The target is a Knr4/Smi1-like domain-containing protein from Bacillales.

Target sequence: MSINKALEIIEANQEEADFIGEIDEQTIIDAENKLMVKFPKSYRAFLKKYGLGDIFGQEIYGLGTDETGIPNMIWITKELRETEDLPNNLICFYFADDGEYFCLDCSKVLSNNDDNAPVVSFIGGLPIKEQSFEMIAENFGDFLSELLNNSL

Starting minibinder: SLEEEVAALKAEVAELEEIVAALEAVAEQSGAIRRELHRKQRDLKRVKVYLYGNMRRLGLNINQ

Predicted starting complex, target first:
């Protein structure tokens, strides 16, 4: 599984990493209820082990901090929903160098074991009808493993 | 005010960009410098998230 490759890279490069650490299942469940989506398996695996943080200068939004700003994923997802019309099936986890938000499309995630949530781009300031929602990766695990491999 | 916040964030972006450029010039010399570069790159992206969001609330073009 590509998420396992990503987690192995993090484990092998901890001197480059700054993550808050493990969070419990209830924190994830509370976030899912607040955002009204089910999180995909690979993102759930990352959240459980690392919460949120950065490695190689690449910050992944997550859980385990107050909902007062980035890198808390609830805060940014709600912010984009309220101010930019982010669709309710999308959750934001990353801000790209070119100013795009990367989101997981959770519309087909039915259980904790589903990972059918492609990573799509969302352009701030662009009307919703003009968004292409370009697919960046087939799932979070593929995205993260590619990101980390390219950072080595 | 929101305008004052945008001005302050623009100044912080400019400062972080100068630091990033200086660190890139020397990053090949030390792993410690490379790690500091990565921290500043993260910080820069964080500031940009708030800057661009606030500029959009004011109706400003983020390329200005």

All structures and outcomes here come from computation, and none from experiment.

Problem: Val49, on the binder's second helix, rests against the target's Ile70 and Phe95. What does V49L do?

Solution: By the model, the design is more likely to bind, and it becomes the current lead. Leu49 keeps both contacts and also reaches the target's Tyr61, Ile76 and Tyr101. The longer side chain probably fills this hydrophobic pocket better.

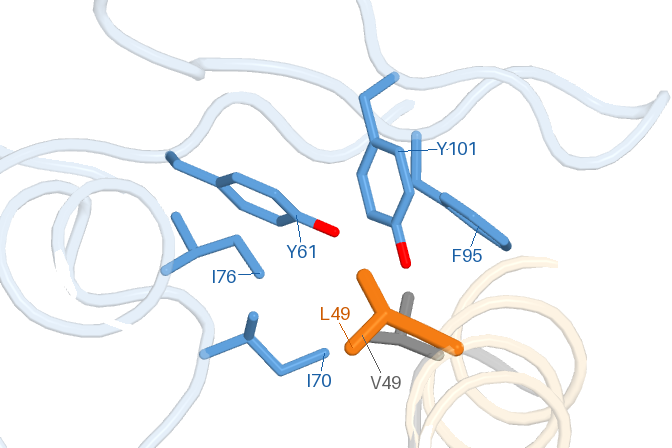
V49L, with the old side chain in gray, the new one in orange, and target residues Tyr61, Ile70, Ile76, Phe95 and Tyr101 in blue. The close-ups each come from a single predicted structure, whose polar contacts are dashed; a bond that most other predictions lack is treated as absent in the text.

Problem: Leu49 occupies that pocket, while Arg56, farther along the helix, forms a salt bridge with the target's Glu84, hydrogen-bonds to Tyr101 and touches Gly124. What follows from L49F with R56E?

Solution: Binding is predicted to be far less likely, so the lead stands. The model cannot place this variant reliably. Phenylalanine may crowd the pocket and glutamate may repel Glu84, but this round cannot separate the two.

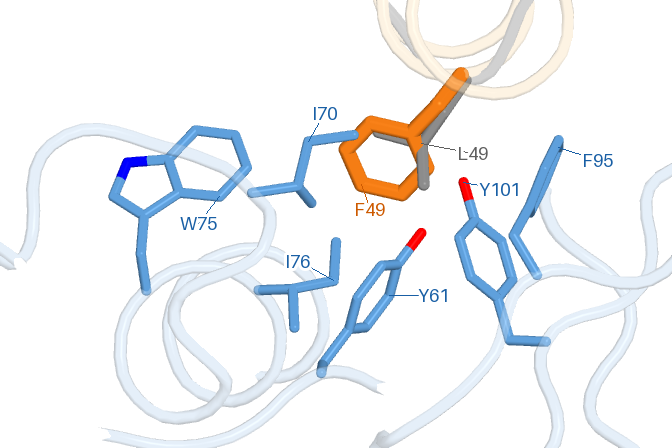
L49F, overlaid on the earlier pose, among target residues including Ile70, Phe95 and Tyr101.

Problem: Earlier in the same helix, His38 lies against the target's Phe56 and Gly57, and binder Arg42 meets Asp54, Gly57 and Glu59, pairing its charge with Asp54. How do H38N and R42I fare together?

Solution: The modelled chance of binding is about the same, and neither edit is kept. Both new residues retain those neighbours, and Asn38 hydrogen-bonds to the target's Glu16. The salt bridge to Asp54 goes, as does one from binder Arg35 to Glu16, so these seem dispensable or compensated here.

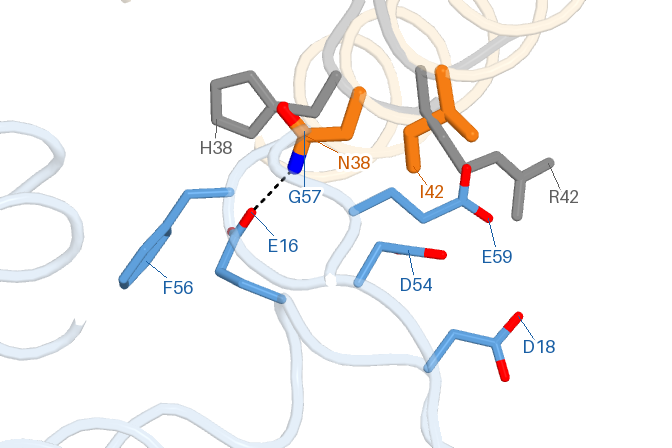
H38N and R42I with target residues including Glu16, Asp54, Phe56 and Glu59.

Problem: Ile62, in the binder's tail, makes no lasting contact with the target. Does I62G matter?

Solution: The prediction is essentially unchanged, and the lead keeps isoleucine. Gly62 has no steady partner either, which suggests that this side chain contributes little.

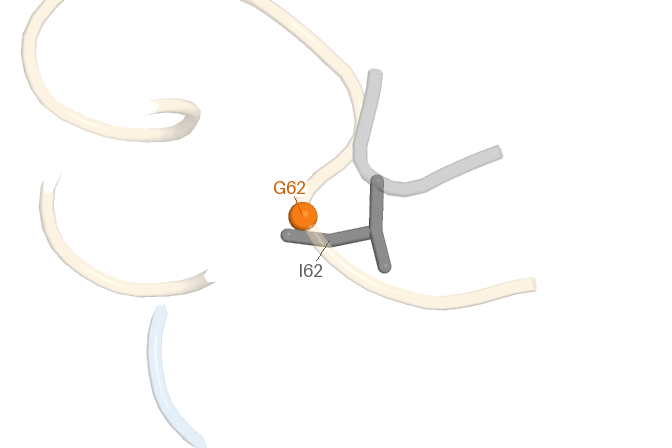
I62G, with no target residue near enough to draw.

Problem: Binder Leu49 touches the target's Tyr61, Ile70, Ile76, Phe95 and Tyr101. What does L49F do alone?

Solution: The model finds it less likely to bind, and leucine stays. Phe49 gains the target's Trp75 but loses Tyr61, while binder Lys45 and Arg56 lose some packing. The ring may be too bulky to fit without disturbing its neighbours. The larger drop when R56E accompanies it suggests that the charge reversal does harm of its own.

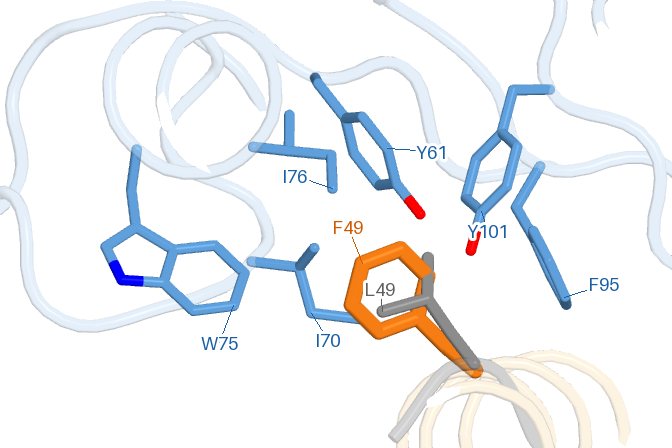
L49F with target residues Tyr61, Ile70, Trp75, Ile76, Phe95 and Tyr101.

Problem: Next along the helix, Tyr50 leans on the target's Ile70 and Trp75 and hydrogen-bonds to the Ile70 backbone. What comes of Y50E?

Solution: Binding becomes less likely in the model, and the edit is dropped. No dependable arrangement of the complex emerges. A charged carboxylate is probably a poor substitute for an aromatic ring against these nonpolar side chains.

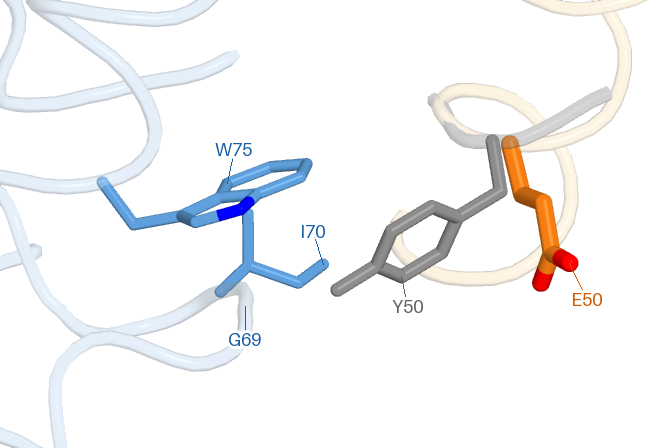
Y50E beside target residues Gly69, Ile70 and Trp75.

Problem: Arg35, early in the second helix, lies against the target's Glu16 in a salt bridge. What about R35K?

Solution: The variant is computed to be about as likely to bind, so the lead remains. Lys35 trades those contacts for a hydrogen bond to the backbone of the target's Glu15. Again, the salt bridge to Glu16 appears optional.

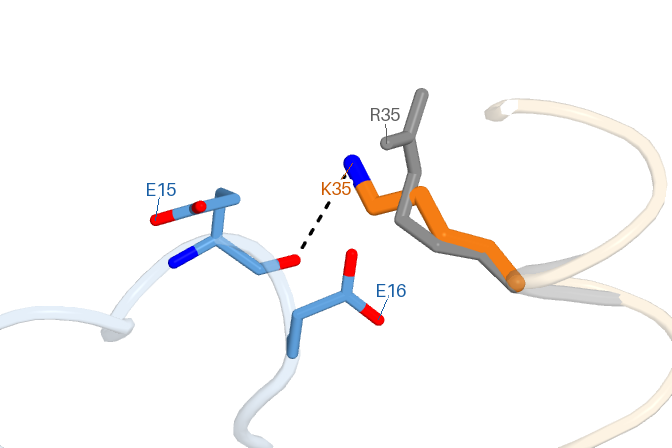
R35K beside target residues Glu15 and Glu16.

Problem: Ala27 sits in a binder loop ahead of the second helix, without a steady target contact. What is the effect of A27G?

Solution: The design is far more likely to bind, by the model, and becomes the current lead, carrying V49L and A27G. Gly27 has no steady contact either. Binder Arg56 picks up the target's Gly125, while Arg46 loses its packing against target Glu59 and Leu49 against target Tyr61. These shifts do not explain the gain. Glycine allows backbone angles that alanine disfavors, so it may relax the loop.

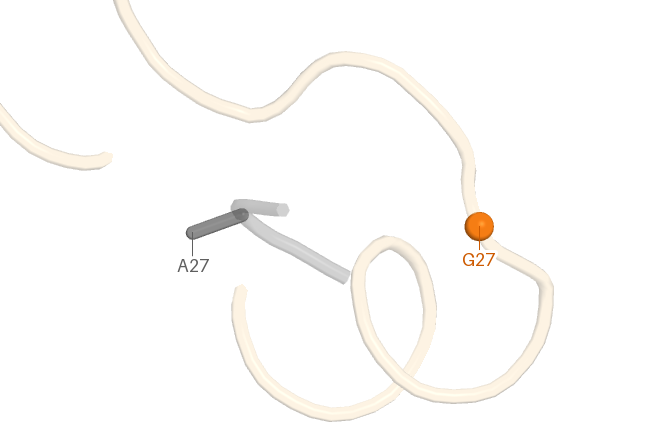
A27G, with the old binder overlaid on the new pose and no target residue near enough to draw.

Problem: Binder His38 touches the target's Phe56 and Gly57. Two helical turns on, Arg46 forms a salt bridge with target Glu59 and rests on Ile70. How does H38N with R46L turn out?

Solution: The model makes binding far less likely, and both edits are discarded. It offers no trustworthy placement. Since H38N is tolerated alongside R42I, suspicion falls on losing the charge at position 46, though that edit is not tested alone.

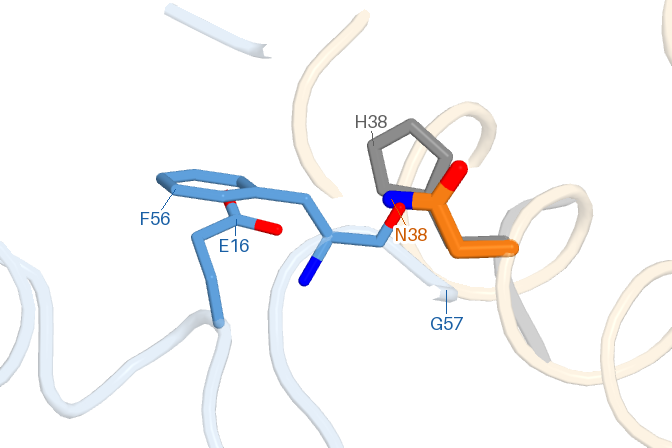
H38N, overlaid on the earlier pose, with target residues Glu16, Phe56 and Gly57.

Problem: In the current lead, Leu49 sits among the target's Ile70, Ile76, Phe95 and Tyr101. What does L49Q bring?

Solution: Predicted binding is far less likely, so leucine remains. Gln49 hydrogen-bonds to Tyr101 but loses Ile76. That bond probably cannot repay the cost of taking a polar amide out of water and into a greasy pocket.

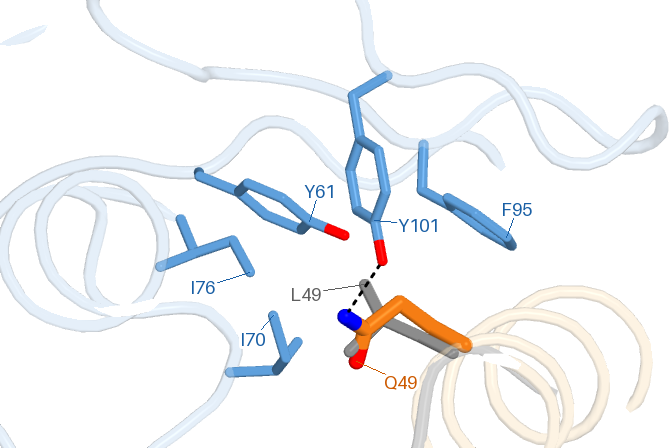
L49Q with target residues Tyr61, Ile70, Ile76, Phe95 and Tyr101.

Problem: Lys45, on the second helix, forms a salt bridge with the target's Asp97, hydrogen-bonds to Tyr94 and the Phe95 backbone, and lies along Phe95 and Ala96. What happens with K45Y?

Solution: This design is far less likely to bind in the model and is set aside. Its position on the target is uncertain. Tyrosine's neutral hydroxyl presumably cannot replace an ammonium group that supplies both a charge and several hydrogen bonds.

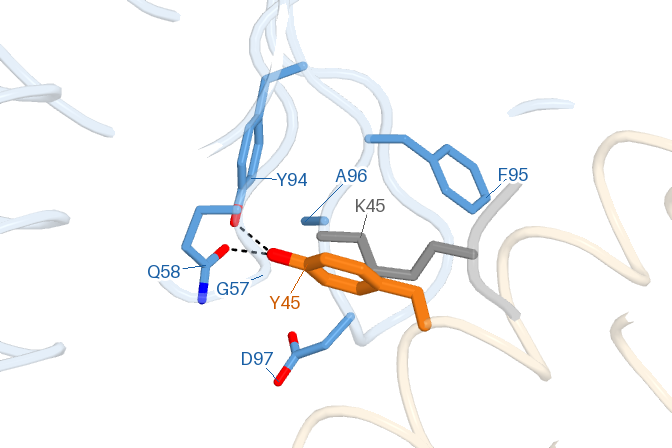
K45Y with target residues including Tyr94, Phe95, Ala96 and Asp97.

Problem: Binder Tyr50 still contacts the target's Trp75 and Ile70, including the backbone hydrogen bond. How does Y50Q compare?

Solution: It is less likely to bind, the model says, and tyrosine stays. Gln50 holds no lasting contact, and neighbouring Leu49 loses the target's Ile76. As both glutamine and glutamate fall short, the missing ring and its reach seem a better explanation than charge alone.

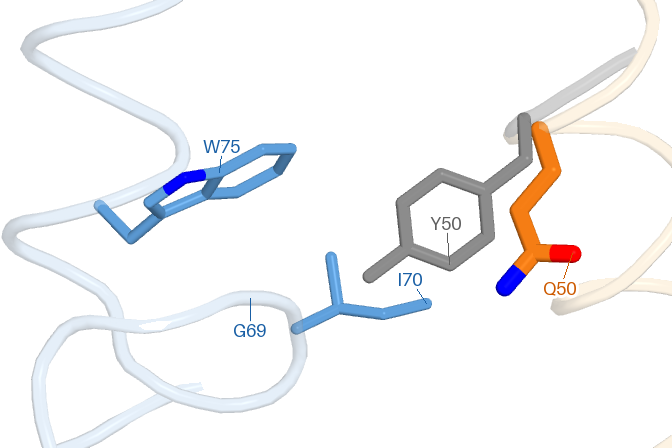
Y50Q beside target residues Gly69, Ile70 and Trp75.

Problem: Consider binder Leu49 again, against the target's Ile70, Ile76, Phe95 and Tyr101. What results from L49P?

Solution: The computed likelihood of binding falls, and the lead holds. Pro49 misses Ile76, and binder Arg56 loses its hydrogen bond to Tyr101. Proline is shorter and lacks a backbone amide hydrogen, so it may both underfill the pocket and strain the helix.

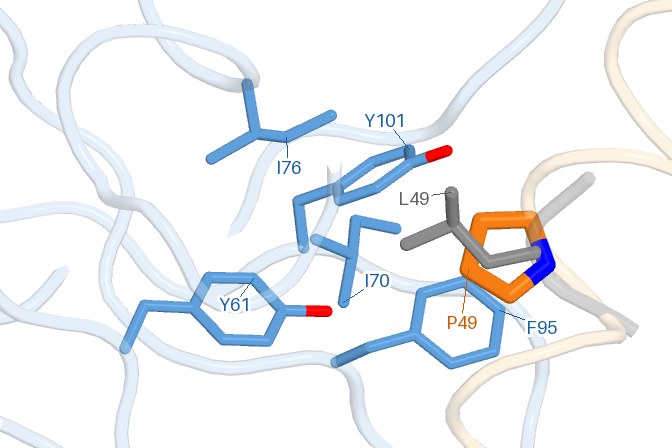
L49P with target residues Tyr61, Ile70, Ile76, Phe95 and Tyr101.

Problem: Neither Gln29, in the binder's loop, nor Arg57, late in its second helix, steadily touches the target in the current lead. What do Q29D and R57K do together?

Solution: The model judges the design more likely to bind, and both edits join the current lead. Lys57 forms a salt bridge with the target's Glu79, while Asp29 has no steady partner. The charge pair is a plausible cause, but an effect on the loop cannot be excluded.

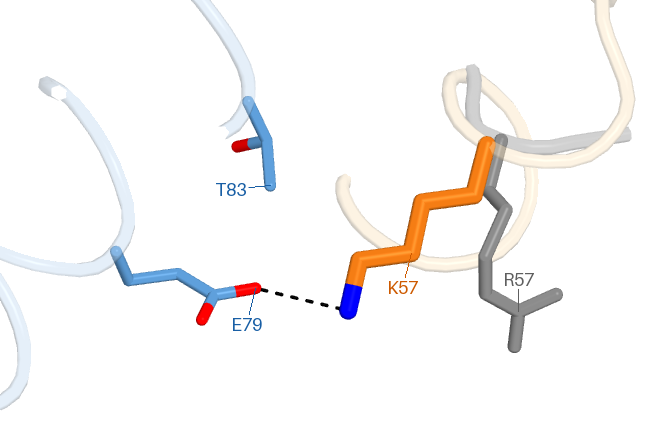
R57K beside target residues Glu79 and Thr83.

Problem: Binder Leu49 retains its pocket contacts, while Asn61, in the tail, has no stable target contact. What follows from L49P with N61A?

Solution: Binding is far less likely by the model, and neither edit is kept. Pro49 again misses the target's Ile76, and Ala61 finds no partner. Binder Lys45 cedes its salt bridge with target Asp97 to Lys48, Lys57 loses its own, and Arg56 loses its hydrogen bond. Proline may be distorting the helix, although the share due to N61A is unknown.

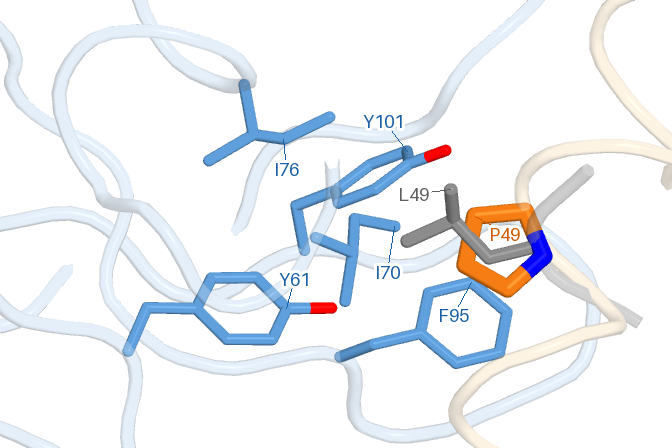
L49P among target residues including Ile70, Ile76, Phe95 and Tyr101.

Problem: Binder Lys45 engages the target from Tyr94 through Asp97 with packing, hydrogen bonds and a salt bridge. What does K45W do?

Solution: The model rates it far less likely to bind, so lysine stays. No reliable complex is predicted. As with tyrosine, a bulky neutral ring seems unable to serve this cluster of polar groups.

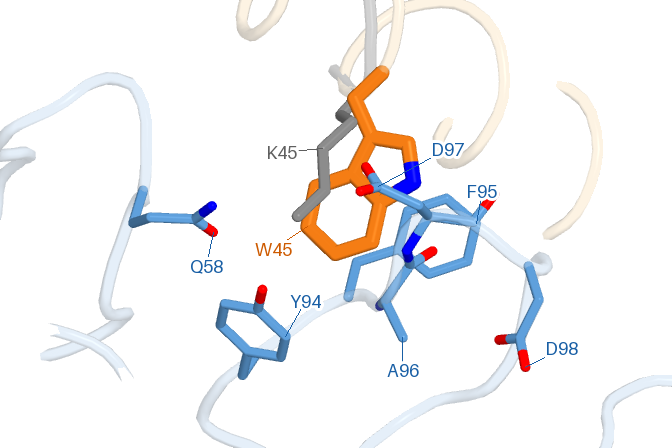
K45W, overlaid on the earlier pose, with target residues including Tyr94, Phe95 and Asp97.

Problem: Binder Arg42 and Arg46 form salt bridges with the target's Asp54 and Glu59 respectively, and between them also touch Gly57 and Ile70. How do R42N and R46V fare?

Solution: The predicted chance of binding drops steeply, and the lead is unchanged. The variant cannot be positioned with confidence. Removing both positive charges probably leaves this acidic patch unmatched. Position 42 tolerates isoleucine in an earlier round, which points toward Arg46 without isolating it.

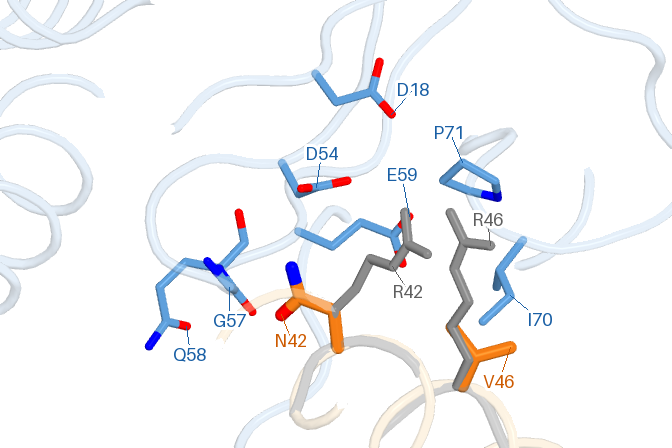
R42N and R46V, overlaid on the earlier pose, with target residues including Asp54, Glu59 and Ile70.

The best design overall carries A27G, Q29D, V49L and R57K, and by the model it is far more likely to bind than the starting design.

Final sequence: SLEEEVAALKAEVAELEEIVAALEAVGEDSGAIRRELHRKQRDLKRVKLYLYGNMRKLGLNINQ

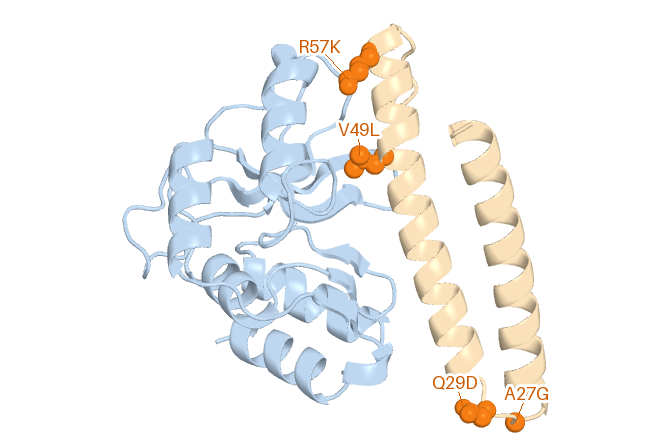
The final complex, with the target in pale blue, the binder in pale orange, and the side chains changed from the start as orange spheres.

For this target, the predictions favor a helix with a hydrophobic centre flanked by positive charges. At binder position 49, leucine suits the pocket formed by the target's Ile70, Ile76, Phe95 and Tyr101 better than valine, phenylalanine, glutamine or proline. Position 50 does better with tyrosine against Ile70 and Trp75 than with glutamate or glutamine. Position 45 favors lysine over large aromatics for meeting Tyr94, Phe95 and Asp97.

Around that centre, the model prefers binder Arg46, Arg56 and Lys57 facing the target's Glu59, Glu84 and Glu79, though the evidence comes from paired edits. Binder positions 35, 38, 42 and 62 tolerate some change, and glycine at loop position 27 is strongly favored despite having no steady contact. The predictions argue against a polar, oversized or helix-breaking residue in the pocket, and against removing the positive charges at positions 45, 46 and 56.